The starting design is a 65-residue minibinder that sits against the strands and adjoining loops of a DUF6188 family protein from Rhodococcus fascians. All structures and binding effects described here are computed, not measured.

Target: MTGPLRALISRSVTAVDVGCTLVLRTSGGYEILVESTLSASGSETDELEGSRYEHASNPLNFVGRVIEQARVSDDGALRLMFNDGTTLVAPADPDYEAWTISGPGGAMVVSMPGGGLAIWD

Starting design: MLRKIKLSEGYTAIYDEDETPPFAQVETPDGELIDALAILNPDGTARVHFRKEGMRPQTFIYEEV

Structure prediction before any mutation:
């Protein structure tokens, strides 16, 4: 588990920004950008790729949630588990970057095309 | 093997073509050097993640120098 992923644990989501990408901002000054398809448990967002940012788990519903787990699976998917039992999953993309975590001091993890990680901590 | 590529908007990137991930150093038009990750796409664009707090990733058009 990388330093930036570990640093997300116990952070609360303080803001959600929906535009060309989904951006979650957390306490402690971290940002999580999701640039590809995502899914959330307990909703039908898994199949809303074309409109995922407008319908995916209502972006405002994340504010106030606390990240209890932050992991990257062997296939490169970012998995966040929140204190209310919900999850967010951002799969890797074979052709494009899928997600990015950035934080204070230049901390960064990038899901590169194909699912490999580029890491600064 | 360091390579130099010209990016749109007056930026320049220098990276080691043998390294994975493709870490680079990017020079801004004002001459600032910023450590970065430069992901070059086949369509002629480059996605650049700057190691500078508050700086979001940017997409450039690139060409070999």
């Amino acid at each position: 588990m990388t330093g930036p992923l570990r640093a997300l644990i116990s952070r609360s989501v303080t803001a959600v920004d929906v535009g060309c990408t989904l951006v979650l901002r957390t306490s402690g000054g971290y940002e999580i950008l999701v640039e590809s398809t995502l899914s959330a448990s307990g909703s039908e967002t898994d199949e809303l790729e074309g409109s995922r940012y407008e319908h995916a788990s209502n972006p405002l519903n994340f504010v106030g949630r606390v990240i209890e787990q932050a992991r990257v699976s062997d296939d490169g998917a970012l998995r966040l588990m929140f204190n209310d039992g919900t999850t967010l999953v951002a799969p890797a993309d074979p052709d494009y970057e899928a997600w990015t975590i950035s934080g204070p001091g230049g901390a960064m993890v990038v899901s590169m095309p194909g699912g490999g990680l580029a890491i600064w901590d | 093997m360091l390579r130099k590529i010209k990016l749109s908007e007056g930026y320049t990137a220098i990276y080691d073509e043998d390294e994975t991930p493709p870490f680079a150093q990017v020079e801004t038009p004002d001459g600032e050097l910023i450590d970065a990750l430069a992901i070059l796409n086949p369509d002629g664009t480059a996605r650049v993640h700057f190691r500078k707090e508050g700086m979001r990733p940017q997409t450039f058009i690139y060409e070999e120098v």

Binder residues P21, P22, F23, L37 and I39 cover a hydrophobic patch formed by target V110, M112, P113, A118 and W120. Beside it, binder R47 forms salt bridges with target E35 and E97, while binder H49 hydrogen-bonds to that same E97 and rests on target T100, M108 and V110. Binder R51 lies against target G106 and W120, and binder R56 pairs with target E31.

## Trial 1

P to Q at position 21 versus the starting design is a predicted tie in binding. The loop proline touches target M112 and A118, whereas glutamine keeps only A118. Neighbouring contacts shift a little, and the start remains the working design.

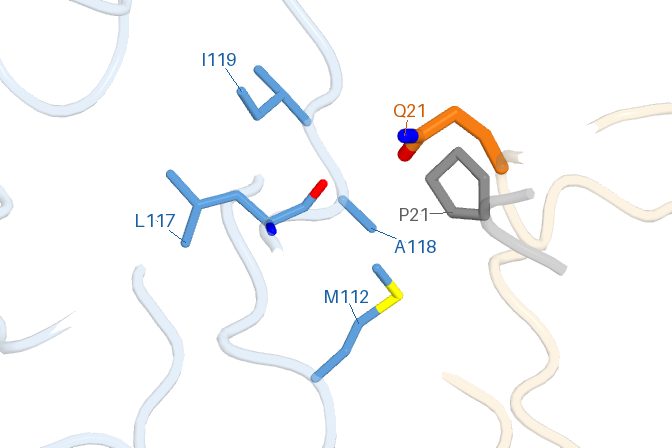
P to Q at position 21 near target M112 and A118, with the old side chain gray, the new one orange and target residues blue. The close-ups each come from a single predicted structure, whose polar contacts are dashed; only those that persist from model to model count as bonds in the text.

## Trial 2

It would seem that P to I at position 21, D to I at 35 and L to N at 37 leave predicted affinity far lower. The variant has no reliable pose. Polar asparagine may suit target V110, A118 and W120 poorly compared with leucine, but that swap is not isolated.

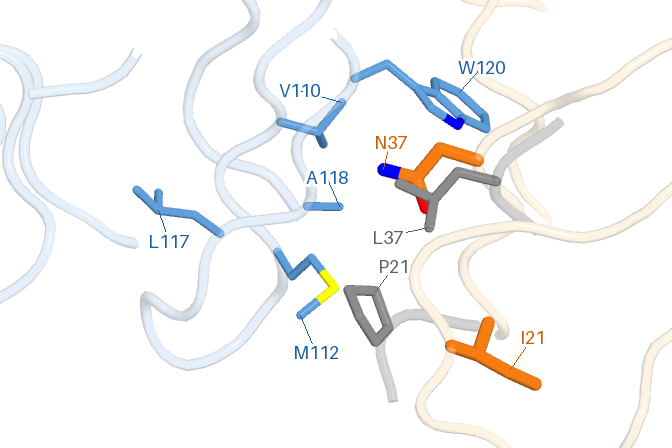
L to N at position 37 and P to I at 21, overlaid on the earlier pose near target V110, M112, A118 and W120.

## Trial 3

According to the prediction, P to R at position 21 makes the binder no better or worse at holding the target. Arginine makes no lasting contact, while binder P22 picks up target A118 and binder D35 meets target W120. The packing at position 21 appears dispensable, and the swap is not kept.

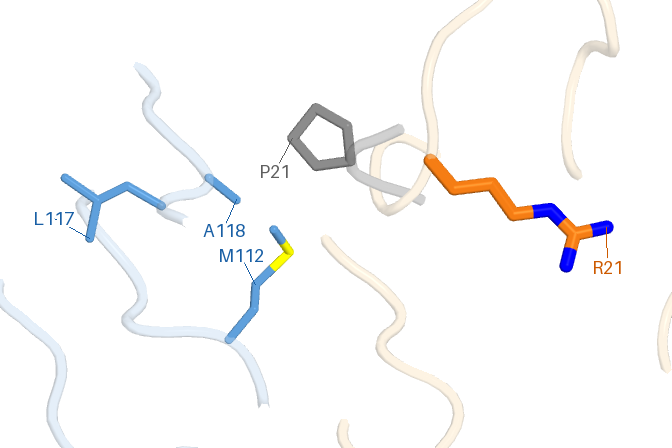
P to R at position 21 near target M112, L117 and A118.

## Trial 4

Swapping F to L at position 23, R to A at 51 and R to H at 56 weakens predicted affinity. No dependable complex emerges. Binder F23 and R51 both lean on target W120 in the working design, so smaller side chains may leave its ring less covered, though the swap at 56 could also contribute.

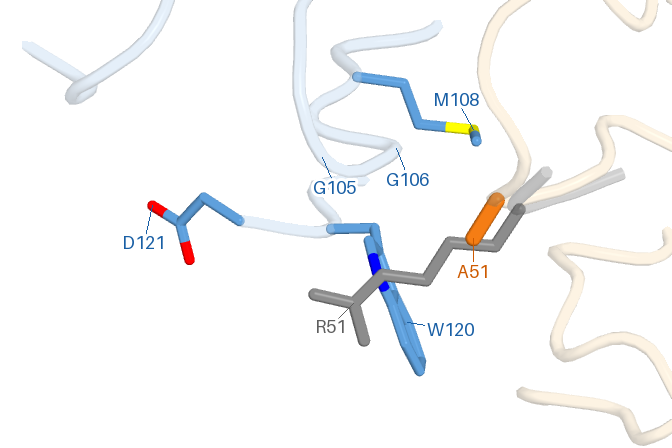
R to A at position 51 near target G106, M108 and W120.

## Trial 5

With E to Y at position 53, the binder is predicted to bind more tightly. Glutamate only grazes target P104 and G105, whereas tyrosine lies against target G29 and G103 and hydrogen-bonds to the G29 backbone. Glycines leave the backbone accessible, which plausibly suits a flat ring with a hydroxyl. Binder R51 also gains a hydrogen bond to the backbone of target G106. This variant becomes the working design.

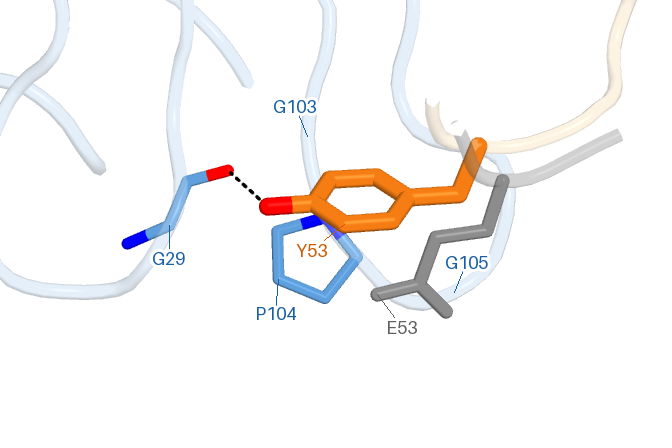
E to Y at position 53 near target G29, G103, P104 and G105.

## Trial 6

A to I at position 36 with R to N at 51, set against the working design, is at a large predicted disadvantage. The binder cannot be placed with confidence. Asparagine may be too short to repeat arginine's contacts with target G106 and W120, and the effect of enlarging binder A36, which only brushes that tryptophan, cannot be separated out.

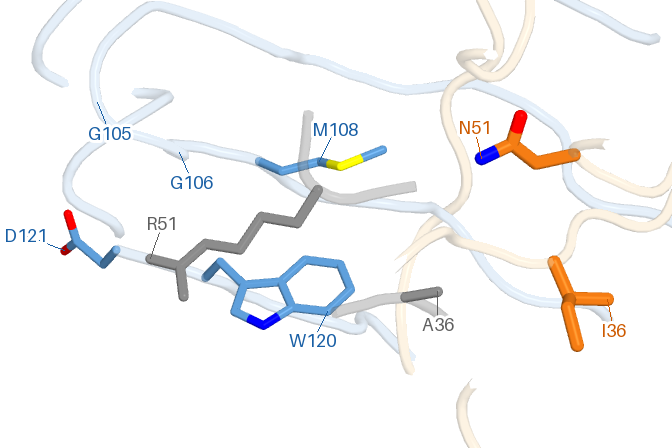
R to N at position 51 and A to I at 36, overlaid on the earlier pose near target G106 and W120.

## Trial 7

F to L at position 23 and R to H at 51 appear to leave computed affinity far lower. The pose is uncertain. As in trial 4, two of the side chains covering target W120 change together, here with binder R56 intact, so at least one of the pair seems important.

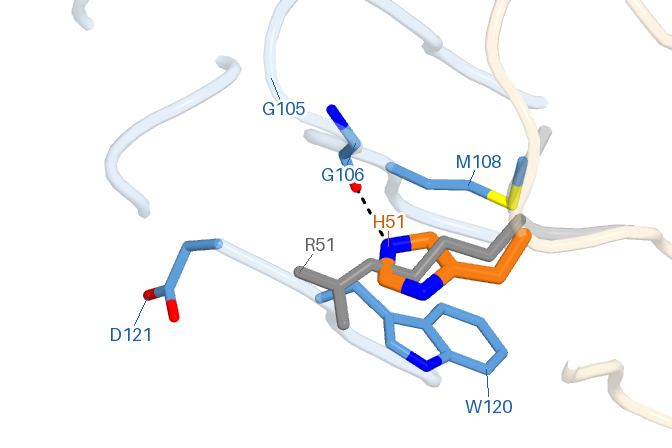
R to H at position 51 near target G106, M108 and W120.

## Trial 8

By the prediction, L to F at position 37 makes the binder much worse at holding the target. Leucine nestles among target V110, M112, A118 and W120, while the variant finds no convincing pose. The larger, stiffer ring may be hard to accommodate in this particular sequence, but no contacts confirm that.

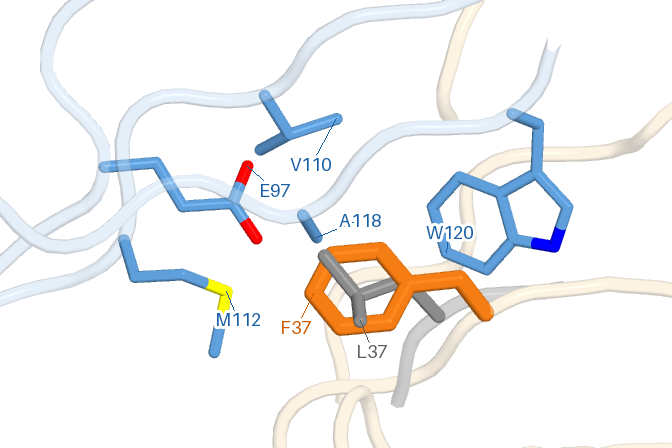
L to F at position 37 near target V110, M112, A118 and W120.

## Trial 9

Swapping L to Q at position 37 and R to V at 47 greatly weakens predicted affinity. The binding mode is unresolved. Glutamine brings a polar amide to the hydrophobic patch, and valine cannot form arginine's salt bridges with target E35 and E97. Either could account for the loss.

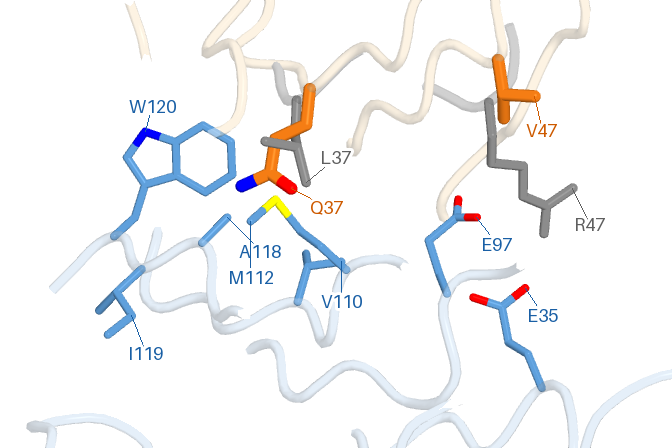
L to Q at position 37 and R to V at 47, overlaid on the earlier pose near target E35, E97, V110 and W120.

## Trial 10

With N to R at position 41, H to Y at 49 and R to L at 51, the binder is expected to bind far more loosely. No trustworthy pose results. Binder N41 has no stable contact to lose, but H49 and R51 hydrogen-bond to target E97 and G106 respectively, so disturbing them is a possible cause.

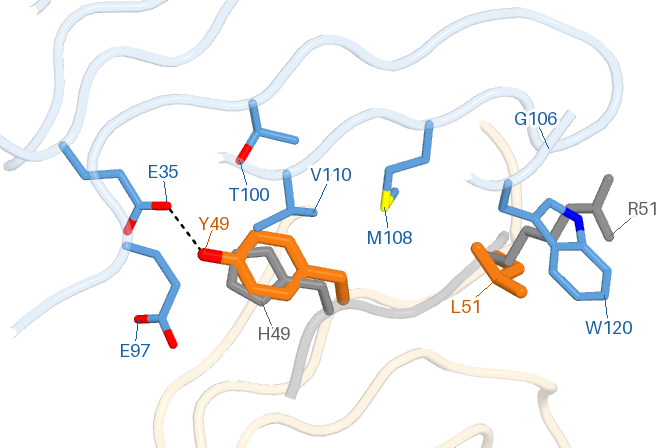
H to Y at position 49 and R to L at 51 near target E97, G106, M108 and W120.

## Trial 11

Comparing F to I at position 50 plus R to L at 56 with the working design, the predicted advantage goes to the working design. Position 50 only skims target M108 either way. Leucine at 56 removes a like-charge pairing with target R25 but also the salt bridge to target E31, which may be worth more. Binder L37 loses touch with target M112 as well.

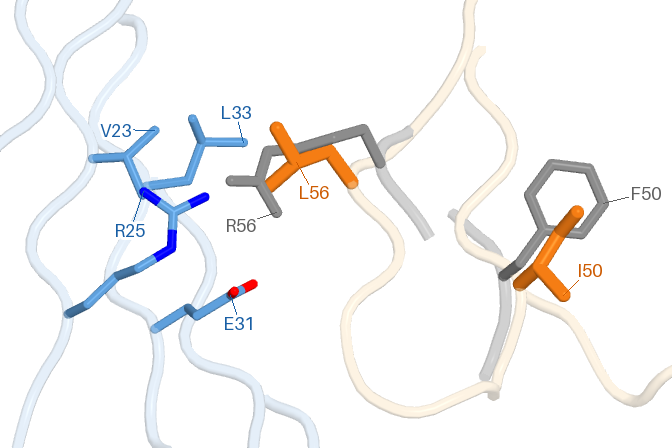
R to L at position 56 and F to I at 50, with target V23, R25, E31 and L33.

## Trial 12

It would seem that L to F at position 37, N to Y at 41 and F to L at 50 leave predicted affinity higher. Binder F37 keeps target V110, A118 and W120 and trades M112 for M108 and I119. Where asparagine made no lasting contact, binder Y41 rests on target Y96 and P113 and hydrogen-bonds to the backbone and side chain of target E97. Position 50 stays marginal.

Since phenylalanine at 37 fares badly alone in trial 8, its effect depends on the accompanying swaps, perhaps because binder Y41 steadies the pose. All three pass into the working design.

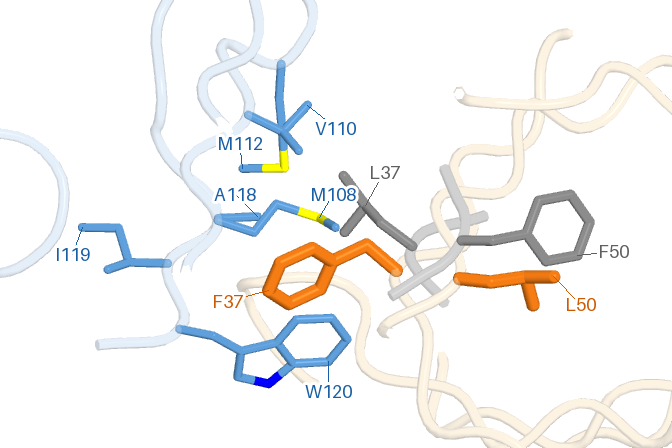
L to F at position 37 and F to L at 50, with target M108, V110, A118, I119 and W120.

## Trial 13

According to the prediction, A to W at position 36, R to H at 47 and R to E at 51 make the binder much worse at holding the target. No clear pose is found. Shorter, mostly neutral histidine is unlikely to preserve the salt bridges to target E35 and E97, and the added bulk at 36 or reversed charge at 51 may also hurt.

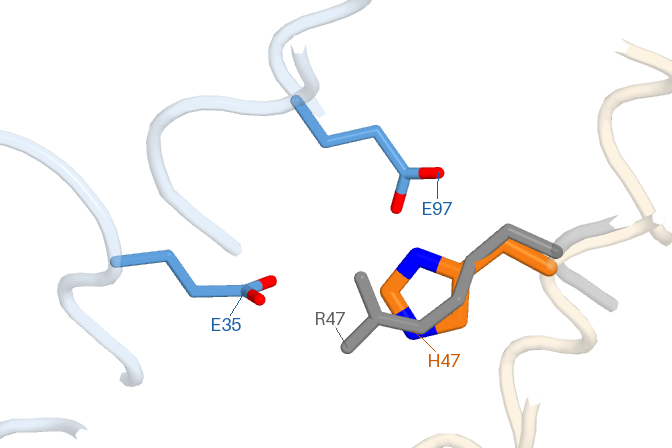
R to H at position 47, overlaid on the earlier pose near target E35 and E97.

## Trial 14

Swapping D to R at position 35 and Y to V at 53 sharply weakens modelled affinity. The binder's placement becomes doubtful. Valine lacks the ring and hydroxyl that tyrosine offers target G29, G103 and P104, though replacing binder D35, now against target W120, may share the blame.

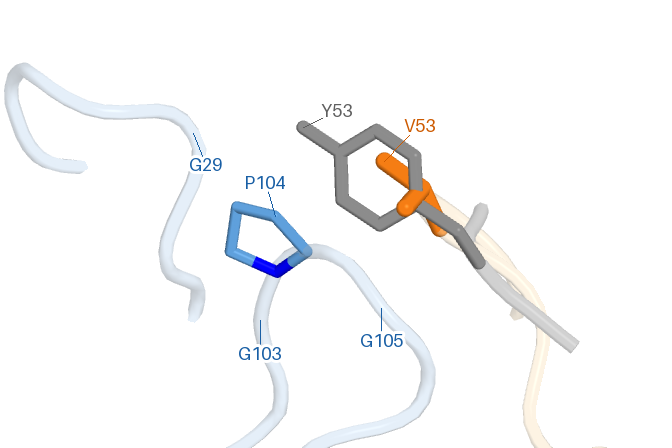
Y to V at position 53 near target G29, G103 and P104.

## Trial 15

With A to V at position 13 and A to Y at 38, the binder is predicted to bind far more tightly. Direct contacts do not explain this: neither alanine engages the target, nor does the valine, and tyrosine merely grazes target M112. Elsewhere, binder I39 gains target M112, and contact with target A118 passes from binder P21 to P22. The larger side chains might firm up the binder's own strands. Both swaps join the working design.

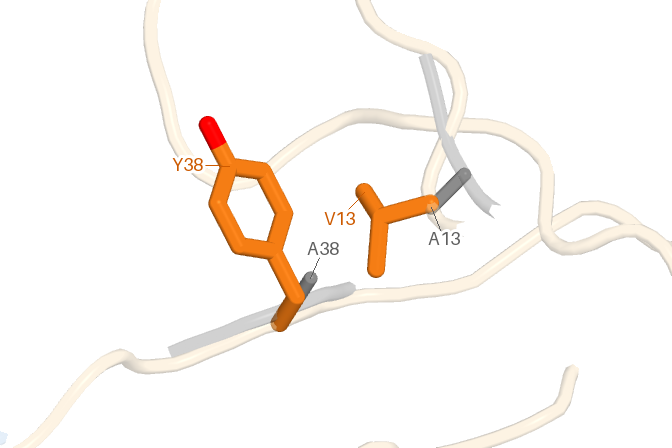
A to Y at position 38 and A to V at 13, with no target residue close enough to be drawn.

## Trial 16

H to L at position 49, Y to D at 53 and R to Q at 56, weighed against the working design, are at a large predicted disadvantage. No credible complex forms in the model. The swaps replace the hydrogen-bond partners of target E97 and G29 and the salt-bridge partner of target E31 at once, so no single cause stands out.

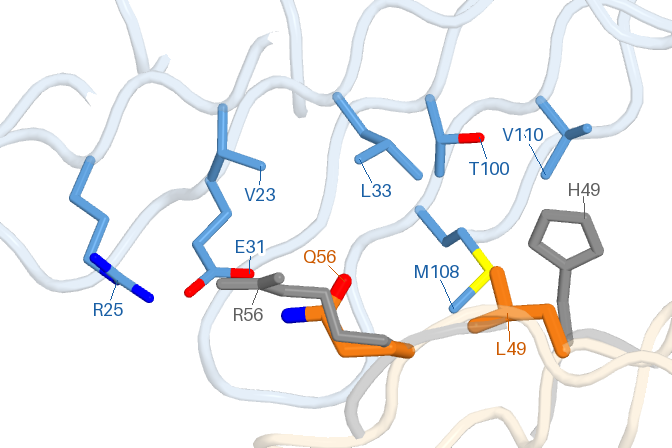
H to L at position 49 and R to Q at 56, overlaid on the earlier pose near target R25, E31, T100 and M108.

## Trial 17

Y to R at position 41 appears to leave predicted affinity lower. Arginine keeps target Y96 and forms a salt bridge with target E97, but gives up tyrosine's hydrogen bonds and its contact with target P113. Binder H49 also loses target M108. Complementary charge apparently does not replace the fit of the ring, and tyrosine stays.

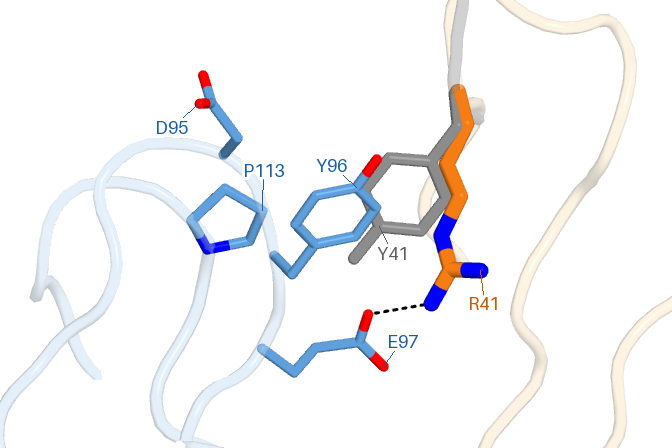
Y to R at position 41 near target Y96, E97 and P113.

## The final design and what the target wants

The best design is that of trial 15, predicted to bind far better than the start. It carries A to V at position 13, L to F at 37, A to Y at 38, N to Y at 41, F to L at 50 and E to Y at 53.

Final design: MLRKIKLSEGYTVIYDEDETPPFAQVETPDGELIDAFYILYPDGTARVHLRKYGMRPQTFIYEEV

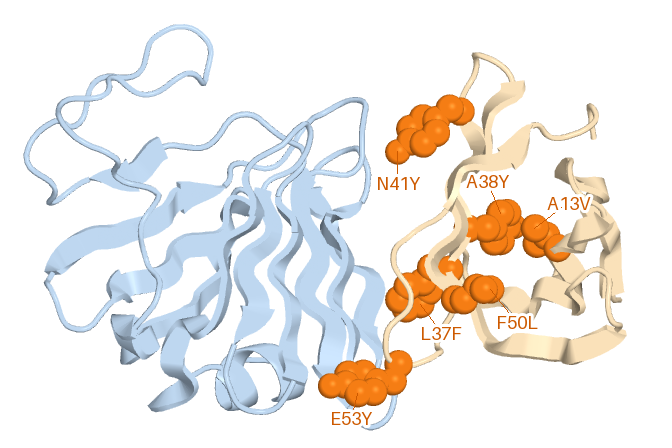
The final complex, with the target pale blue, the binder pale orange and side chains that differ from the start as orange spheres.

The predictions favor hydrophobic cover for target V110, M112, A118 and W120, supplied by binder P22, F23, F37 and I39. Leucine also serves at 37, and phenylalanine is favored only in the company of binder Y41 and L50. Around this core, the predictions favor tyrosines that both pack and hydrogen-bond, at 41 beside target Y96 and E97 and at 53 beside target G29 and G103. Binder V13 and Y38 help as a pair, presumably indirectly, while position 21 tolerates glutamine or arginine.

The predictions also favor keeping binder R47 and R56 opposite the target's glutamates, H49 bonded to target E97, and the long R51 across target G106 and W120. They argue against shortening or neutralizing these arginines, shrinking binder F23 or placing a polar residue at 37, although the evidence for each comes only from combined swaps.